The starting design is a 68-residue minibinder that lays two helices against its target, a bacterial ferrous iron transporter FeoA-like domain-containing protein.

Target sequence: MTKDKAVDEVMEFIWSQRELGSSSIKELLGIDEVAEEADLNTLERMVSGGLVTIYGDSITLTSEGEKLAEGAIRRHRLAERLLTEVLAMTDENLEKNACSFEHTLSPEVTDSICTLLGHPPTCPHGLPIPKGACCKRAKDELKPIVQQLNVLEVGETGRIIFIASNSHMRLDKLGSLGIVPGSNVRVHQKRPAFVIQLGETTLALDPEIIKEIYVRKIE

Starting binder: SKLEELEEEEDQILINVYSKLFRLKQAFKKYQGEENQEFYQKLLAIVLSGFYKEYKEIKKKIEEVRRQ

Computed backbone of the complex, before any changes:
């Protein structure tokens, strides 16, 4: 990524235009967001910096420009996923707020956000999120760190990380049974009832409770 | 063992960040308003920055132990 905000945004739009089949400079500079940040002098600096090549009305990314644009697009699209999933932000404000929010975060946080979100393949608009180092692991490592309890197989053990419930009564009841963050649970059976082993105790769980329990699989 | 202790610490970091994110999501839904969007974005940034600092450190320690 670069320290020049205008260059980062222009590279994001060059990438996005390419996804739509366009390399036109006239079209690029006609985009309101680009026009607010950039002009032909900005593009000339990008040529001099080895990020793009220009001939006629066509602009294309160099190999170095590709790397930087990919990183910028990745950060942007992950920010969109965060704002949508955590703040339920609407499409009307999503793009502008994602741009603003991405500059609030350090670039080094990007892979940690990706991991928290479960390595999402697409943004809220269905566009691909470029993969990072955290996404290039084995297939099992591409799952979210924390998953619903029901994704564990019989015989597998998980540590409870989070219980997604607003009910104080349900949390108190689960706590009295030892079902709290930090506890290890092993799946004993999934049919006809979901049964876990927690220490020396065997418990059958209602489907509604299973949906609220999130675990990290333990090897 | 040392590795087991570090992995438990990693789990506590995960427990904390998911709890904070859940509370933030519930608070935003309950007190939703246009003037509150910037406030909740700042809170989210603080939570993520704290998580990043702790998670980076614990993963580094775990990798150092695994190389031994």
């Amino acid at each position: 990524m670069t320290k020049d905000k205008a260059v980062d945004e222009v590279m994001e739009f060059i990438w996005s235009q390419r996804e739509l089949g366009s390399s036109s400079i006239k079209e690029l500079l006609g985009i309101d967001e680009v026009a607010e940040e950039a002009d032909l002098n900005t593009l000339e600096r990008m040529v001099s910096g080895g990020l793009v090549t220009i001939y006629g009305d066509s602009i294309t990314l160099t190999s170095e420009g590709e790397k930087l644009a990919e990183g910028a697009i990745r950060r942007h699209r992950l920010a969109e996923r965060l704002l949508t999933e955590v703040l339920a932000m609407t499409d009307e404000n999503l793009e502008k707020n994602a741009c603003s929010f991405e500059h609030t975060l350090s670039p080094e946080v990007t892979d940690s956000i990706c991991t928290l979100l479960g390595h999402p393949p697409t943004c809220p608009h269905g566009l691909p999120i470029p993969k990072g180092a955290c996404c290039k692991r084995a297939k099992d490592e591409l799952k979210p760190i924390v998953q619903q309890l029901n994704v564990l197989e019989v015989g597998e053990t998980g540590r409870i990380i989070f219980i997604a419930s607003n009910s104080h009564m349900r949390l108190d009841k689960l706590g009295s049974l030892g079902i709290v963050p930090g506890s290890n649970v092993r799946v004993h059976q999934k049919r006809p009832a979901f049964v876990i082993q927690l220490g020396e105790t065997t418990l059958a769980l209602d489907p509604e409770i299973i949906k609220e329990i999130y675990v990290r699989k333990i090897e | 063992s040392k590795l087991e202790e570090l992995e438990e610490e990693e789990d506590q970091i995960l427990i904390n960040v998911y709890s904070k994110l859940f509370r933030l999501k519930q608070a935003f839904k309950k007190y939703q308003g246009e003037e509150n969007q910037e406030f909740y974005q700042k809170l989210l940034a603080i939570v993520l920055s704290g998580f990043y600092k702790e998670y980076k450190e614990i993963k580094k320690k775990i990798e150092e132990v695994r190389r031994q």

On the binder's first helix, Asp11 pairs with target Arg159 and Arg216, while Leu14, Ile15 and Tyr18 cover a hydrophobic patch around target Ile161 and Phe162. On the second, Leu44 and Leu48 meet target Phe101 and nearby leucines. Nothing here is measured in a lab: every structure is predicted, and each outcome reflects how a model scores the interface.

## Round 1: Positions 45 and 51

Binder Ala45 grazes target Phe101, Thr104 and Leu105, and binder Phe51 rests on target Ser112 and Leu116. What do Ala45Leu and Phe51Leu do together?

Predicted binding is unchanged, so the start remains the working design. Leu45 settles against target Phe101 and Thr104, while Leu51 keeps only target Leu116. A gain at one site may offset a loss at the other.

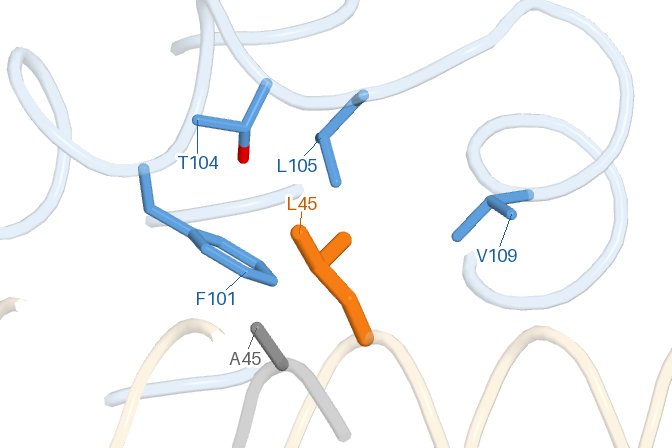
Ala45Leu, old side chain in gray and new in orange, with target Phe101, Thr104, Leu105 and Val109 in blue. Throughout, dashed lines are the polar contacts of just the one model drawn; the text follows the consensus of the predictions, so the two can differ.

## Round 2: Four swaps across both helices

Binder Glu8 skims target Arg159, Tyr18 hydrogen-bonds to target Leu116's backbone, Leu48 meets target Leu82, Phe101 and Leu105, and Tyr52 touches target Glu108 and Val109. How do Glu8Gln, Tyr18Trp, Leu48Met and Tyr52Arg fare?

The variant is about level by the score and is set aside. Trp18 gives up the hydrogen bond and reaches target Ile161, Met48 shifts toward target Ile113 and Leu116, and Arg52 bonds to target Glu108's backbone. Their separate effects stay hidden.

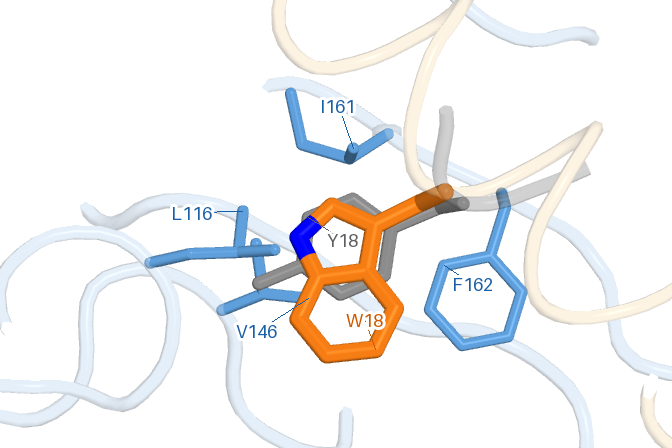
Tyr18Trp with target Leu116, Val146, Ile161 and Phe162.

## Round 3: Lysine at 18

The binder's Tyr18 ring lies among target Leu116, Val146 and Phe162. What follows from Tyr18Lys?

Predicted binding is weaker, and tyrosine stays. The model cannot place this binder reliably, so there are no contacts to read. A charged amine probably suits these hydrophobic neighbors poorly.

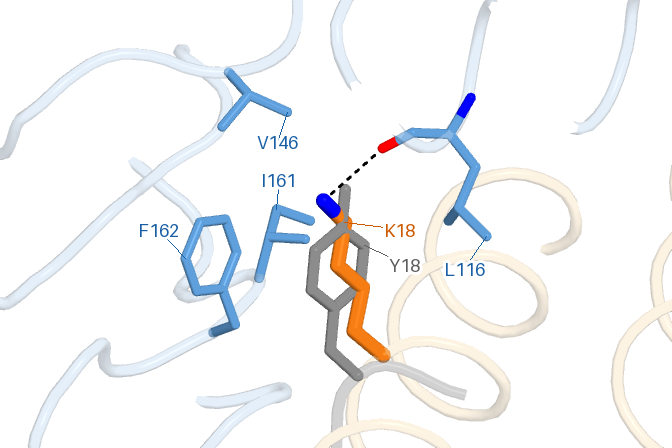
Tyr18Lys with target Leu116, Val146, Ile161 and Phe162.

## Round 4: Tyrosine at 10

Binder Glu10 has no consistent partner on the target. Does Glu10Tyr matter?

Predicted binding is improved, and the swap enters the working design. Tyr10 lies against target Arg216, plausibly because an aromatic ring pairs well with arginine's flat, positively charged end.

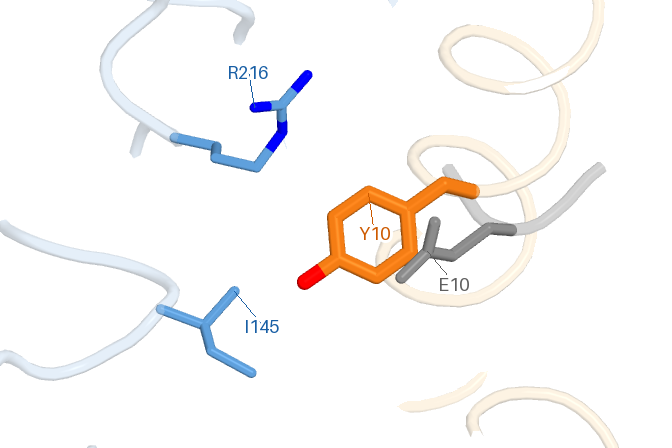
Glu10Tyr with target Ile145 and Arg216.

## Round 5: Positions 8 and 28

Binder Glu8 and Phe28 only brush target Arg159 and Leu87, respectively. What comes of Glu8Leu with Phe28Gln?

The pair is superior by the score, and both are kept. Leu8 remains peripheral, but Gln28 hydrogen-bonds to target Leu87's backbone. Elsewhere, binder Gln41 bonds to target Asn97's backbone and binder Lys56 forms a salt bridge with target Glu108. These polar links may explain the gain, though neither swap is tested alone.

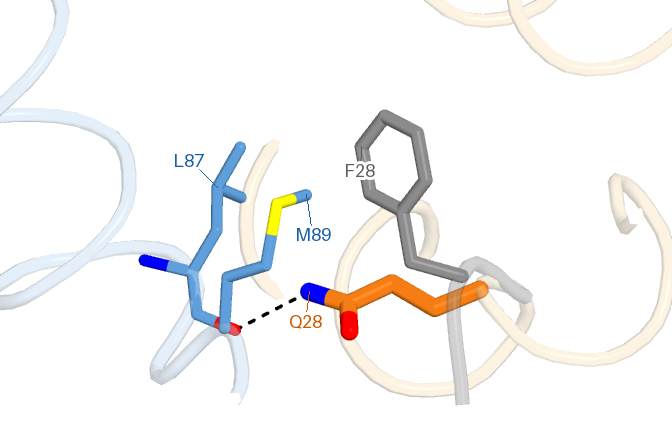
Phe28Gln with target Leu87 and Met89.

## Round 6: Positions 11 and 51

Binder Asp11 forms salt bridges with target Arg159 and Arg216, and binder Phe51 touches target Leu116. How does the design respond to Asp11Ser and Phe51Leu?

Predicted binding is far weaker, with no dependable placement, and both swaps are dropped. Since Phe51Leu is tolerated in round 1, suspicion falls on serine, which has no charge to offer the arginines, but that remains an inference.

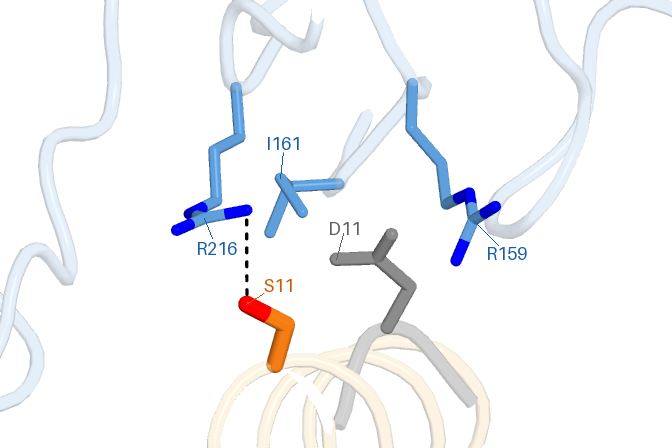
Asp11Ser with target Arg159, Ile161 and Arg216.

## Round 7: Tryptophan at 18

Binder Tyr18 now sits among target Leu116, Val146, Ile161 and Phe162. What does Tyr18Trp do alone?

Predicted binding is stronger, and Trp18 joins the working design. It keeps those neighbors and also reaches target Val86, suggesting that the larger ring fills the hydrophobic pocket more completely in this design.

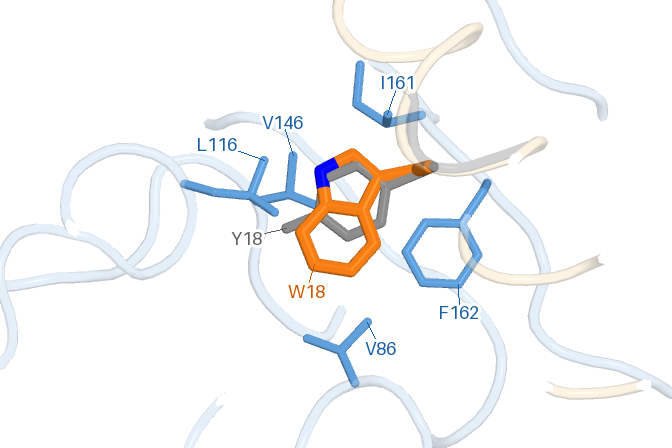
Tyr18Trp with target Val86, Leu116, Val146, Ile161 and Phe162.

## Round 8: Aspartate at 26

Binder Gln26 hydrogen-bonds to target Asn166. What is the effect of Gln26Asp?

It leaves predicted binding essentially unchanged, and glutamine stays. The shorter aspartate finds no lasting partner, so this hydrogen bond seems to contribute little.

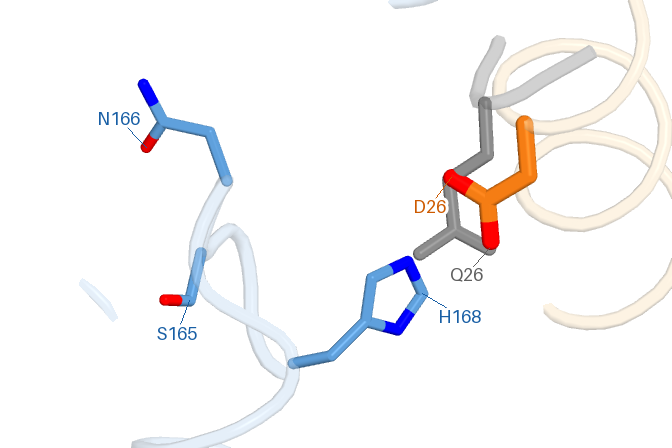
Gln26Asp with target Ser165, Asn166 and His168.

## Round 9: Methionine at 44

Binder Leu44 nestles against target Leu87 and Phe101. How does Leu44Met compare?

It is inferior by the score and is discarded. Met44 holds only target Phe101, and binder Gln28 and Gln41 lose their bonds to the target backbone. Leucine's branched shape may seat this whole region.

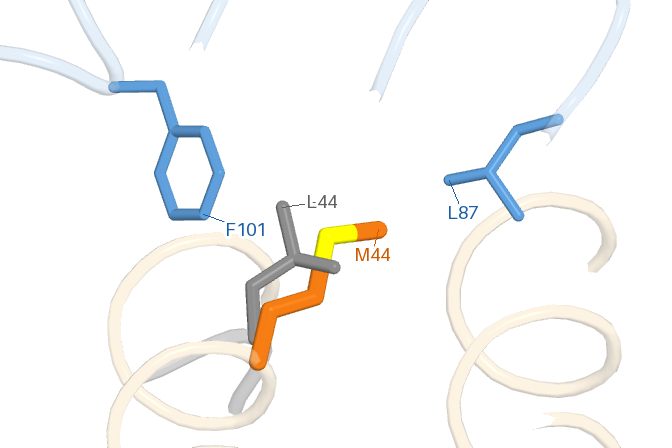
Leu44Met with target Leu87 and Phe101.

## Round 10: Four charged side chains

Binder Gln37 touches target Asn97, while binder Asn16, Ile46 and Lys59 lack regular contacts. What happens with Asn16Asp, Gln37Arg, Ile46Glu and Lys59Arg?

Predicted binding is improved, and all four are carried forward. Arg59 forms a salt bridge with target Asp140, Arg37 just grazes target Asn97 and Ser100, and binder Asp16 and Glu46 remain unengaged. The bridge is a plausible contributor, but no single swap can take the credit.

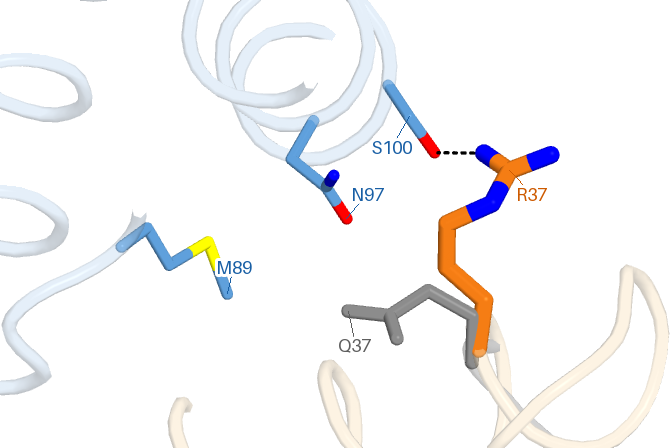
Gln37Arg with target Met89, Asn97 and Ser100.

## Round 11: Positions 10, 18, 28 and 52

In the binder, Tyr10 meets target Arg216, Trp18 fills its pocket, Gln28 bonds to target Leu87, and Tyr52 touches target Glu108, Asp111, Ser112 and Thr115. Where do Tyr10Glu, Trp18Tyr, Gln28Phe and Tyr52Glu lead?

Predicted binding is greatly reduced, and none is kept. Glu10 scarcely reaches target Arg216, Tyr18 misses target Val86, and Phe28 cannot make the hydrogen bond. Glu52 puts negative charge beside target Glu108, which loses its bridge to binder Lys56. Several of these costs may add up.

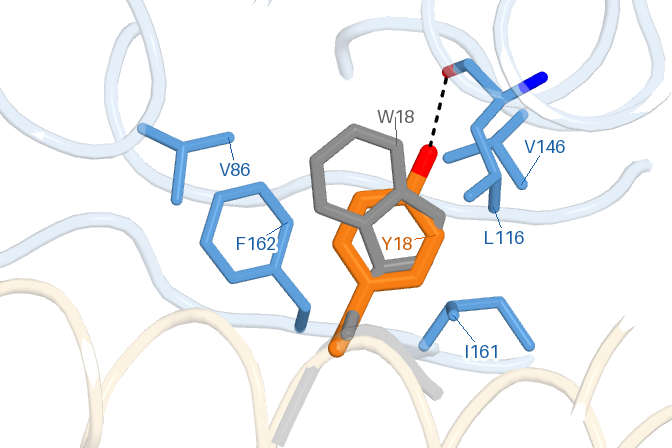
Trp18Tyr with target Val86, Leu116, Val146, Ile161 and Phe162.

## Round 12: Tyrosine at 18

Binder Trp18 contacts target Val86, Leu116, Val146, Ile161 and Phe162. What about Trp18Tyr by itself?

The two designs are comparable by the score, and tryptophan stays. Here tyrosine reaches the same residues, including target Val86, so covering the pocket may matter more than which ring does it. This swap alone does not account for round 11.

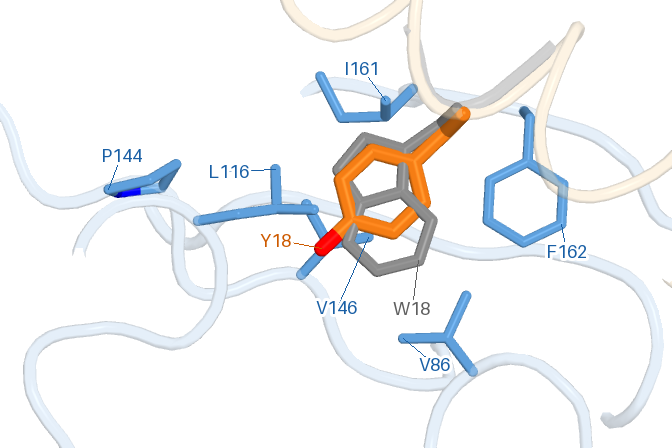
Trp18Tyr with target Val86, Leu116, Pro144, Val146, Ile161 and Phe162.

## Round 13: Leucine at 49

Binder Ser49 makes glancing contact with target Val109. Does Ser49Leu make a difference?

Predicted binding is unchanged, and serine remains. Leu49 leans on target Glu108 and Val109, and the contacts do not explain why this brings no gain.

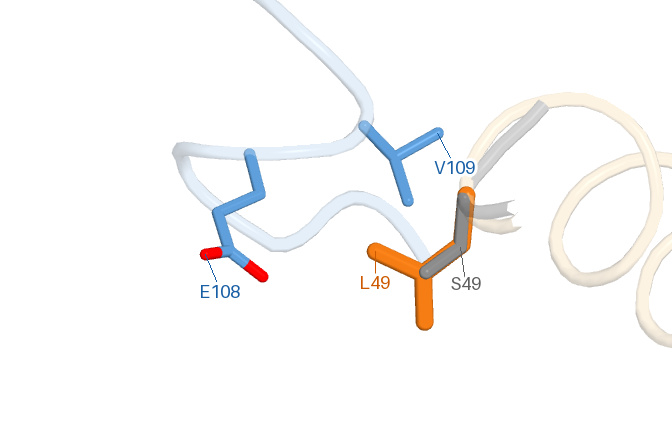
Ser49Leu with target Glu108 and Val109.

## Round 14: Tyrosine at 15

Binder Ile15 rests against target Ile161 and Pro181. What does Ile15Tyr bring?

The result is about even by the score, so isoleucine is retained. Tyr15 trades target Pro181 for Phe162, while binder Trp18 loses target Ile161 and gains target Tyr214. The added bulk seems merely to rearrange the packing.

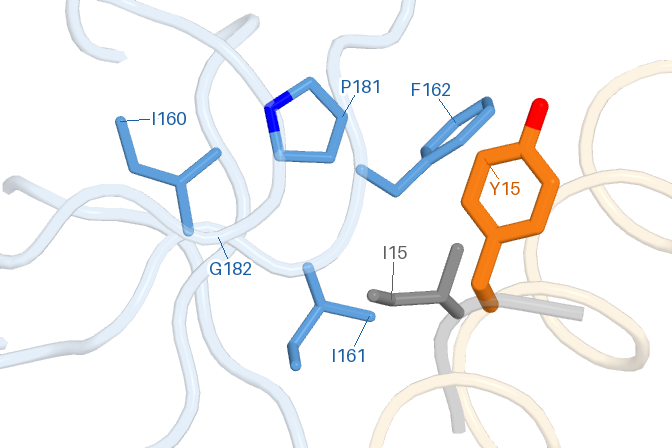
Ile15Tyr with target Ile161, Phe162 and Pro181.

## Round 15: Positions 17 and 51

Binder Val17 brushes target Leu116, and binder Phe51 sits against it. How do the larger side chains of Val17Leu and Phe51Trp fare?

Predicted binding is about the same, and neither is adopted. Both new residues engage target Leu116, and Trp51 adds target Ser112, which loses a backbone hydrogen bond with binder Leu48. Gains and losses may cancel.

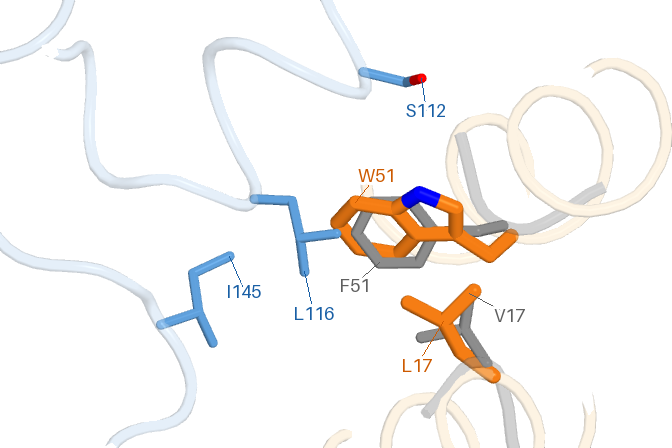
Phe51Trp and Val17Leu with target Ser112, Leu116 and Ile145.

## What this target wants

The best design is the working design from round 10, whose modelled interface is confident and whose predicted binding is far stronger than the start's. It carries Glu8Leu, Glu10Tyr, Asn16Asp, Tyr18Trp, Phe28Gln, Gln37Arg, Ile46Glu and Lys59Arg.

Final binder: SKLEELELEYDQILIDVWSKLFRLKQAQKKYQGEENREFYQKLLAEVLSGFYKEYKEIRKKIEEVRRQ

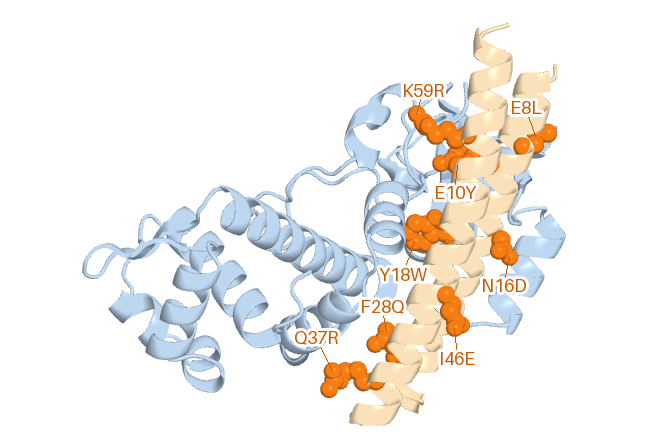
The final complex, target in pale blue and binder in pale orange, with side chains that differ from the start as orange spheres.

On the binder's first helix, the predictions favor tyrosine at 10 and aspartate at 11 facing the target's arginines, and a large aromatic at 18 that spans the pocket from target Val86 to Phe162. On the second, they favor leucine at 44 against target Leu87 and Phe101. Glutamine at 28, bonding to target Leu87's backbone, and arginine at 59, pairing with target Asp140, also look useful, although their support, like that for binder Asp11, comes from combined swaps.

The predictions argue against lysine at 18 and methionine at 44, and less certainly against removing the charge at 11 or placing an acid at 52 beside target Glu108. Extra bulk at binder positions 15, 17, 45, 49 and 51 brings no predicted gain in the variants tried.